The starting design is a helical minibinder of 63 residues, directed against a DUF2442 domain-containing protein from Hyphomicrobiales.

Target sequence: MGAGSSPRVRGELGKTPLARDPDEDRAVAVTPPVSAVAPWRLVAVEAVGETDLKVRFVDGLEGLVHMRDLIWSAKPGVFGALRDPAVFGRVYLERGAVTWPGEIDLAPNAMHDEIARNGYWTLR

Starting binder sequence: NEEEELLRILREYYGIEPSEEVLFFVKTFKAYFRLKGMELSREEKIRYLREFAEKYGFEYLFQ

In silico complex, binder last:
């Protein structure tokens, strides 16, 4: 559930205010996690064969992404460049999203949704 | 470019300045609609940016 930061009654008794740590005086290591808002950021990607990816998200979810049908479709758009295995193999993470040279990227939120539902994502 | 137009909309319509999180949001939005094969009008971008933010936990970027 996306947090609107509005603490609704959930078990009624006051949620613990988040800054109650009396021992927390280190300014560097203690700032609240600023990136906790997107569980679908990726932390790992690896090319598998010529058209598949293995991915892992910050929340621990893992899965396979099958891109063959998209890459070889009649209208692949920017993804047509990935027909070259040398280009496909240059996959990396940029800002937590699967990316290739040439401004080619995949939406990590859509990827997370599909992998959470099905265990994999087949793009077409 | 597409990300530049989205950043302009965020600044001019929503008063949101670039930051690392805004850049991630814009990259995610762009990639999402590109994958759906959808070319959005400027008016649709304005509306969908807000809706997308609410759905995917970026509402903290919108004041």
């Amino acid at each position: 559930m996306g947090a609107g930061s509005s603490p609704r009654v959930r078990g009624e008794l006051g949620k613990t205010p988040l800054a109650r740590d009396p021992d927390e005086d280190r300014a560097v290591a203690v700032t609240p996690p600023v990136s906790a808002v997107a569980p679908w950021r990726l932390v790992a990607v690896e090319a598998v064969g010529e058209t598949d990816l293995k991915v892992r998200f910050v929340d621990g979810l893992e899965g396979l992404v099958h891109m063959r049908d998209l890459i070889w479709s009649a209208k692949p758009g920017v993804f047509g460049a990935l027909r070259d295995p040398a280009v496909f193999g240059r996959v990396y993470l940029e800002r937590g999203a699967v990316t290739w040279p040439g401004e080619i990227d995949l939406a990590p939120n859509a990827m997370h949704d599909e992998i959470a539902r099905n265990g994999y994502w087949t793009l077409r | 470019n597409e990300e530049e137009e989205l950043l302009r909309i965020l600044r001019e319509y929503y008063g949101i300045e670039p930051s690392e999180e805004v850049l991630f949001f814009v990259k995610t939005f762009k990639a999402y609609f590109r994958l759906k094969g959808m070319e959005l009008s400027r008016e649709e971008k304005i509306r969908y940016l807000r809706e997308f933010a609410e759905k995917y936990g970026f509402e903290y970027l919108f004041q």

The binder lies against a largely loop-built surface, mainly through its second helix. At one end, binder E20 and E21 form salt bridges with target R95 and R41. In the middle, binder F24 and T28 rest against target W40 and P108, while binder K27, K30 and R34 surround target D105. At the far end, binder L35 meets target F79, W121 and L123. The third and fourth helices add peripheral contacts.

All structures and binding effects here are model predictions, and experiments might show otherwise. Each mutant is built on the running best, initially the starting design, and compared with it.

## L23E

When L23E is introduced into the running best, predicted binding declines. Binder L23 lies against target R95, and the glutamate replaces that packing with a salt bridge. Binder E20 loses its own bridge to R95, so the mutant may simply exchange one ion pair for another while giving up nonpolar contact.

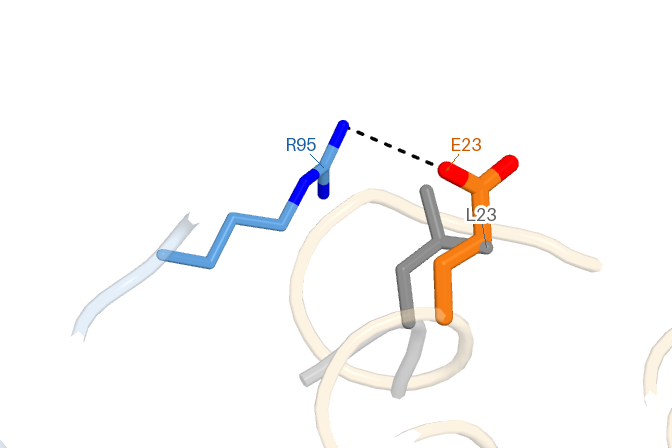
L23E beside target R95, with the old side chain gray, the new one orange and target residues blue. Dashes in these pictures mark polar contacts in a single prediction; only those that persist from model to model count as bonds in the text.

## E20T+F24L

Against the running best, E20T+F24L is predicted to make a far poorer binder. The changes remove the acid paired with target R95 and the ring that touches target W40, R41, R95, G96 and P108. The mutant cannot be placed reliably, and the two effects cannot be separated.

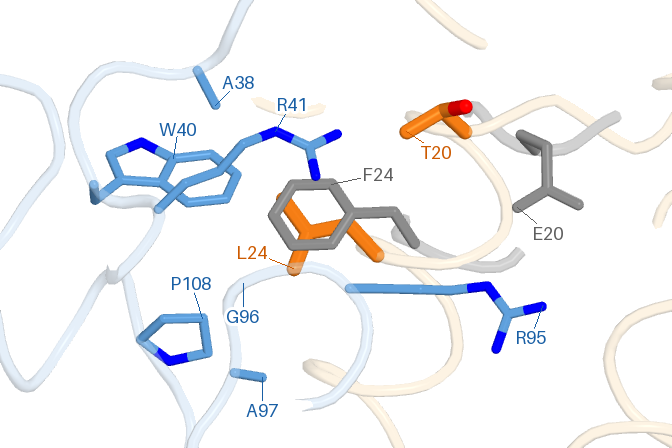
E20T+F24L with target A38, W40, R41, R95, G96, A97 and P108.

## F58L

The modelled interaction of the F58L mutant gains strength, and it becomes the running best. Leucine, in the fourth helix, touches target W40 as phenylalanine did. Binder Y56 gains a backbone hydrogen bond to W40, and binder F24 trades contact with target R95 for A38. The smaller side chain may let its neighbours settle more closely around the tryptophan.

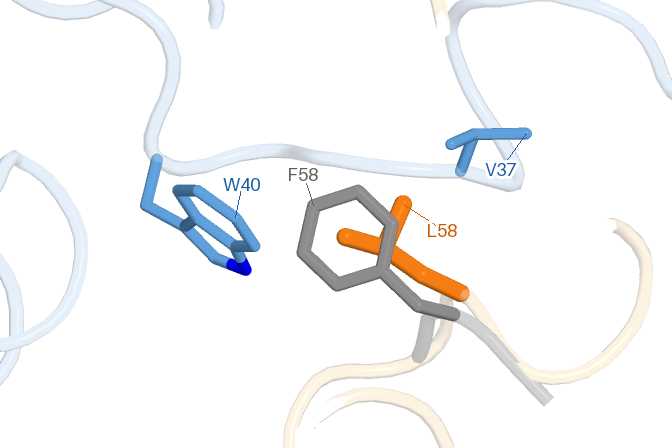
F58L with target V37 and W40.

## R34Q

Under R34Q, predicted binding is much worse. Binder R34 touches target V78, hydrogen-bonds to the E103 backbone and pairs with D105. The shorter, neutral glutamine keeps only the V78 contact, and binder Y56 loses its backbone bond to target W40. Both charge and reach probably matter here.

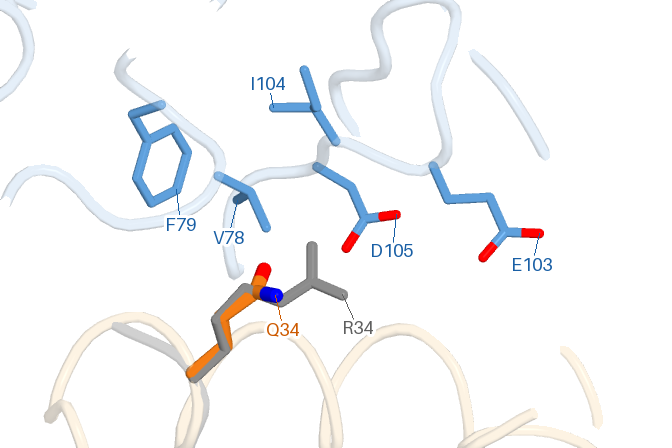
R34Q with target V78, F79, E103, I104 and D105.

## F52P

With F52P introduced, predicted binding falls steeply. Binder F52 only grazes target N109, yet the mutant has no dependable placement. Proline lacks the amide hydrogen needed for helical bonding, so disruption of the third helix is a likelier cause than lost contact.

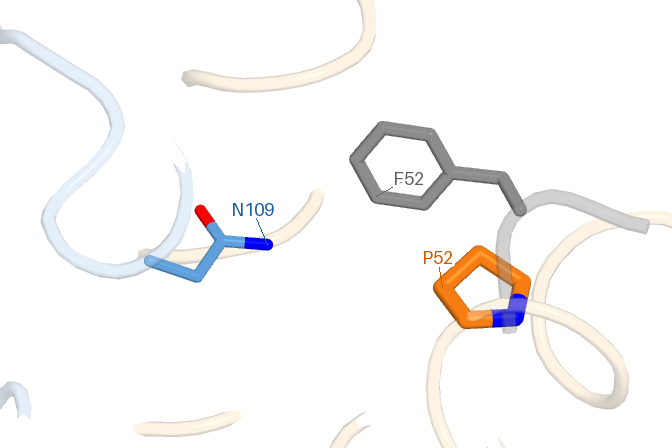
F52P beside target N109.

## Y60F

Y60F is predicted to leave the binder about as good as the running best, and is not kept. In this background, neither ring at binder position 60 holds a consistent target contact, so the hydroxyl appears dispensable. The binder shifts, and its F24 regains contact with target R95.

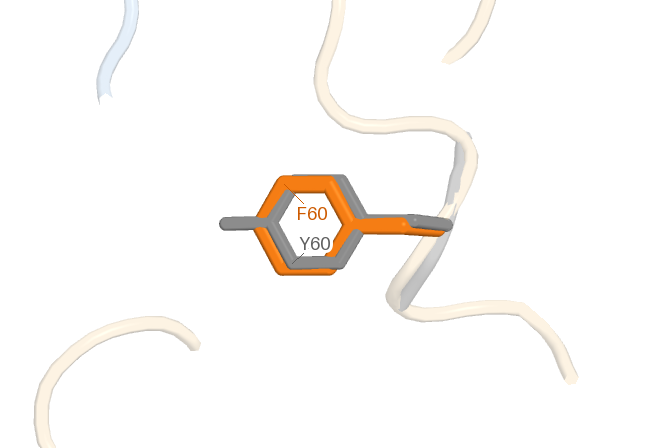
Y60F, with the old binder laid onto the new pose and no target residue near enough to draw.

## R34F

The computed interaction of the R34F mutant loses much of its strength. No reliable bound arrangement emerges. A phenyl ring offers nonpolar surface, but it can neither pair with target D105 nor donate a hydrogen bond to the E103 backbone, which plausibly explains the loss.

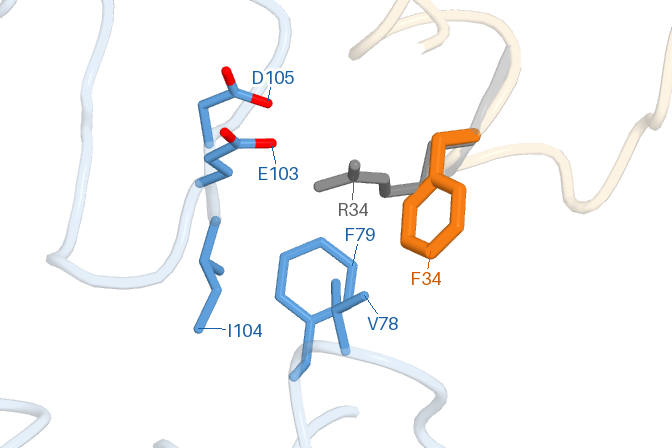
R34F laid onto the earlier pose, with target V78, F79, E103, I104 and D105.

## T28S+R34Q

Under T28S+R34Q, modelled binding is far worse. Binder S28 keeps contact with target P108 but loses W40, as does the backbone bond from binder Y56. Glutamine now hydrogen-bonds to the backbone of target E103 and D105, though the salt bridge is gone. Since R34Q alone is already very costly, the result says little about serine.

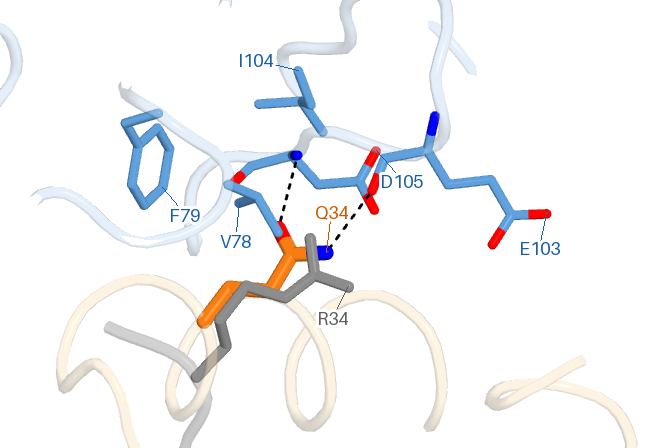
R34Q in the double mutant, with target V78, F79, E103, I104 and D105.

## T28M

When T28M enters the running best, predicted binding drops sharply. Methionine keeps threonine's contacts with target W40 and P108 and reaches N109. Binder F24 moves from target A38 to R95, and the links from binder E21 to target R41 and binder Y56 to target W40 disappear. The long side chain seems to crowd the centre of the interface.

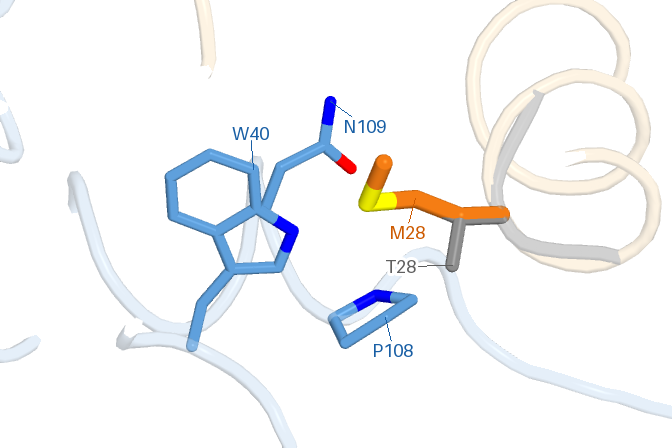
T28M with target W40, P108 and N109, the old binder laid onto the new pose.

## E20A

E20A is predicted to give a poorer binder than the running best. Alanine only brushes target R95, where glutamate made a salt bridge. The binder repositions, its F24 exchanging target A38 for R95. An acid evidently suits this basic edge of the site.

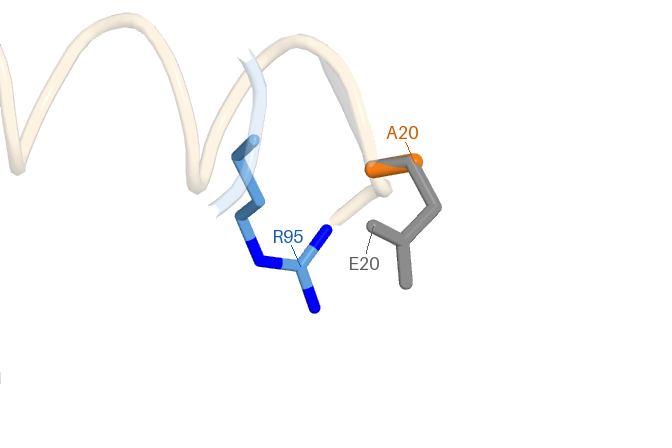
E20A beside target R95, the old binder laid onto the new pose.

## E21R+F24Y

The predicted interaction of the E21R+F24Y mutant is far weaker than that of the running best, and its placement is uncertain. Arginine puts a like charge where binder E21 paired with target R41. Tyrosine adds a hydroxyl to the ring nestled among target A38, W40, R41 and P108. Either change could be responsible.

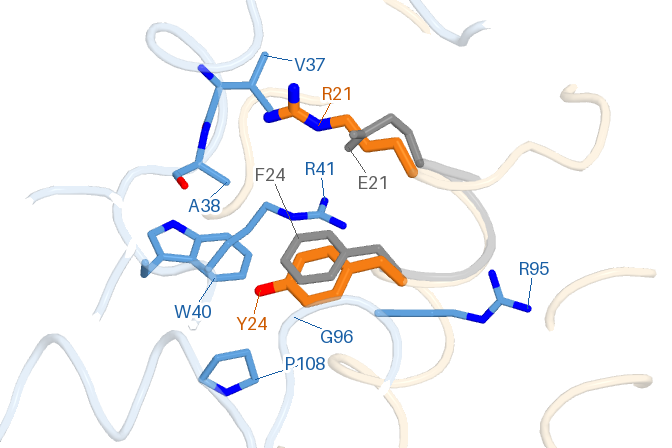
E21R+F24Y laid onto the earlier pose, with target V37, A38, W40, R41, R95, G96 and P108.

## F24K+F52R

Under F24K+F52R, computed binding is much worse, with no trustworthy pose. Lysine replaces the central ring with a positive charge near target R41 and R95. Arginine replaces a ring that scarcely meets target N109 but may support the binder's fold. Their contributions cannot be told apart.

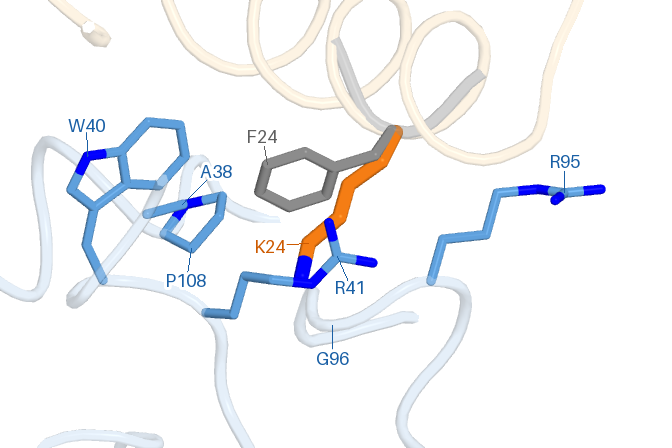
F24K laid onto the earlier pose, with target A38, W40, R41, R95, G96 and P108.

## T28A+A31S

Introducing T28A+A31S lowers predicted binding greatly. Binder A28 retains target W40 and P108, while binder S31 keeps L106 and A107 and turns its packing against D105 into a hydrogen bond. Binder F24 gains target G96 and binder F52 gains N109, but binder E20 and E21 both lose their salt bridges. Those losses, or the cost of burying a hydroxyl, may outweigh the gains.

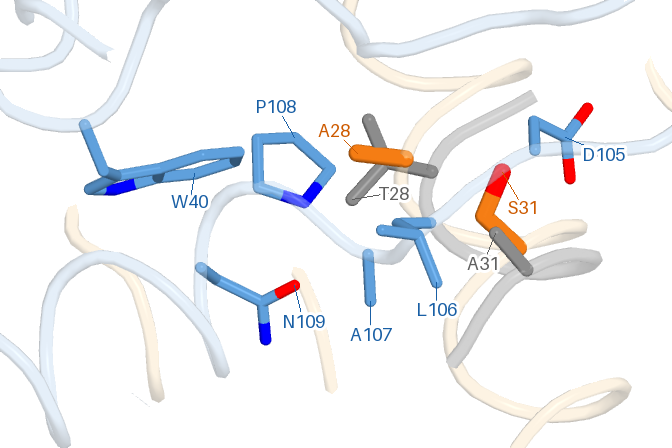
T28A+A31S with target W40, D105, L106, A107, P108 and N109.

## L23E+T28A

L23E+T28A is predicted to make a better binder, and joins F58L in the running best. Binder E23 both lies against target R95 and pairs with it, while binder A28 keeps W40 and P108. In a shifted pose, binder E20 leaves target R95 and takes over R41 from binder E21. Binder F24 gains target G96, binder F52 gains N109, and binder L35 loses L123.

Both changes appeared earlier in poorer mutants. Alanine may allow a seating in which each target arginine has its own glutamate, but neither change is tested alone on the F58L background, so the credit belongs to the pair.

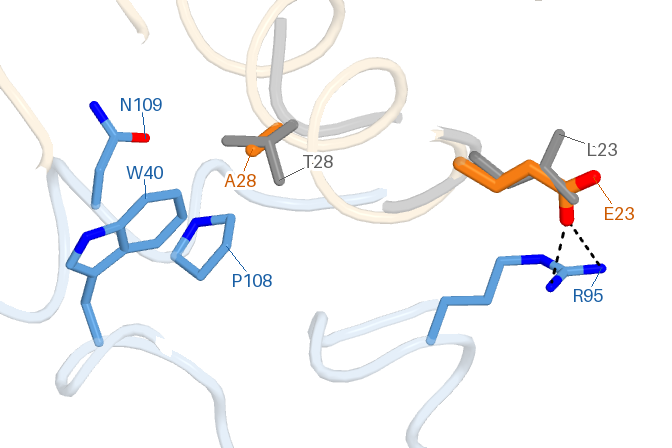
L23E+T28A with target W40, R95, P108 and N109.

## E3F+E4D

The modelled interaction of the E3F+E4D mutant roughly keeps the strength of the running best, which stays in place. In the first helix, phenylalanine removes a like charge near target D105 and touches R95 as the pose moves. Binder position 4 has no lasting contact with either acid. The contacts do not explain why this apparent relief brings no gain.

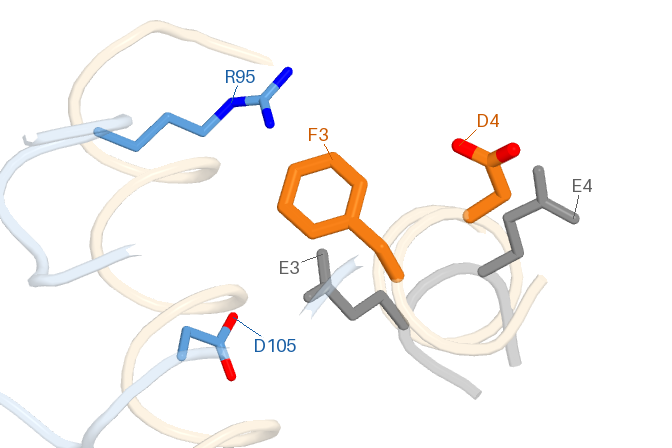
E3F+E4D with target R95 and D105.

## K27I

Under K27I, predicted binding is far worse. Binder K27 lies along target E94, A97 and D105, hydrogen-bonds to T99 and forms a salt bridge with D105. Isoleucine merely touches D105. The binder shifts, its R34 loses the bridge to that aspartate, and its F24 leaves target A38. The lysine appears to organise contacts beyond its own.

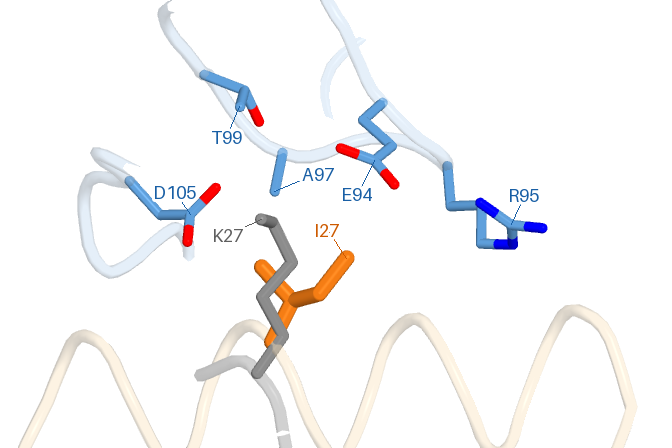
K27I with target E94, R95, A97, T99 and D105.

## E23I

When E23I is introduced, computed binding declines steeply. Isoleucine still touches target R95 but cannot pair with it. Binder E20 also loses its bridge to target R41, although binder L35 recovers L123. In this background the acid appears important, even though leucine was preferred in the starting design.

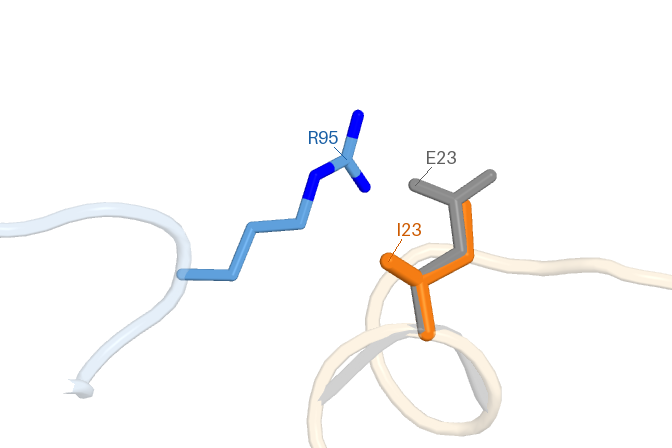
E23I beside target R95, the old binder laid onto the new pose.

## K27R

Against the running best, K27R is expected to make a far poorer binder, and no reliable complex emerges. Charge is preserved, so it cannot be the only requirement. The broad guanidinium group may not fit where lysine's compact amine meets target T99 and D105.

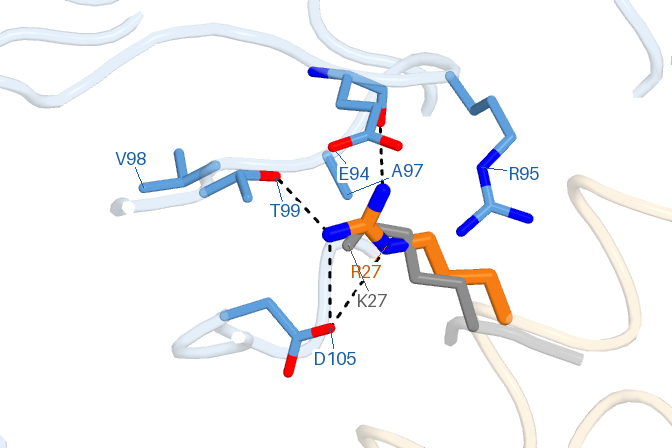
K27R with target E94, R95, A97, V98, T99 and D105.

## R34M

The predicted interaction of the R34M mutant weakens greatly. Methionine only skims target V78 and D105, making neither the salt bridge nor the bond to the E103 backbone, while binder L35 regains target L123. As with glutamine and phenylalanine, an uncharged side chain seems unable to stand in for arginine.

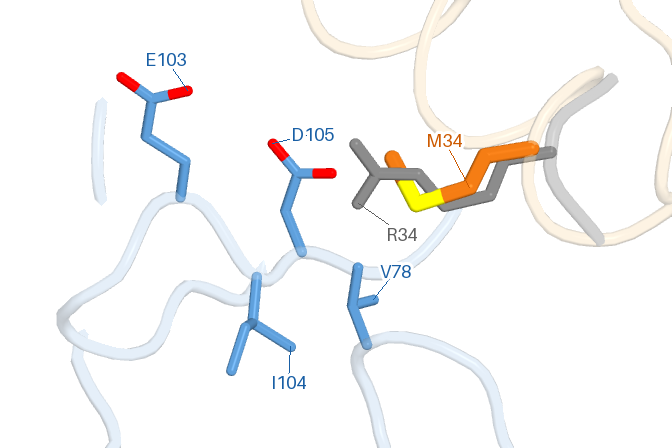
R34M with target V78, E103, I104 and D105.

## What the target asks of a binder

The best design overall carries L23E+T28A+F58L. It is predicted to bind far better than the starting design, with a confidently modelled interface.

Final binder sequence: NEEEELLRILREYYGIEPSEEVEFFVKAFKAYFRLKGMELSREEKIRYLREFAEKYGLEYLFQ

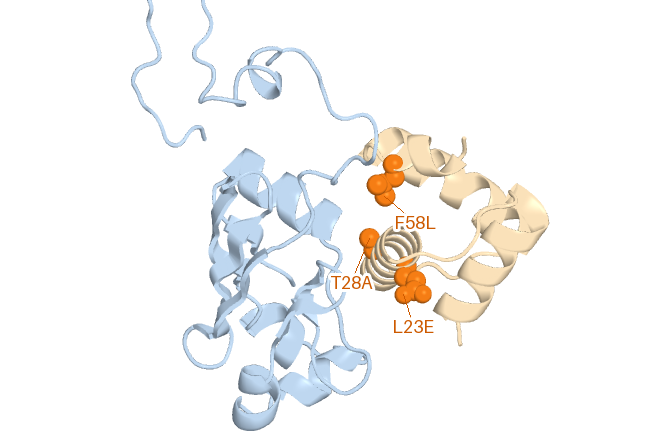
The final complex, with the target pale blue, the binder pale orange and the changed side chains as orange spheres.

The predictions favor a second helix that matches the target's charges. Around target D105, they call specifically for lysine at binder position 27 and arginine at 34, with binder K30 supplying a further, untested salt bridge. At the basic edge, they favor glutamates at binder positions 20 and 23, facing target R41 and R95, the latter in company with A28.

Between these regions, the predictions favor close nonpolar packing: small residues at binder positions 28 and 31, leucine at 58 against target W40, and phenylalanine at 24, although that ring is only ever replaced alongside another change. Binder Y32, L35, F52 and Y56 complete the contact surface, with Y56 hydrogen-bonding to target W40, N109 and D113. Binder positions 3, 4 and 60 tolerate the changes tried.

The predictions argue against neutralising the paired charges, treating arginine as equivalent to lysine at binder position 27, adding bulk at 28, or placing proline in the third helix. A new contact is best judged together with the contacts it displaces.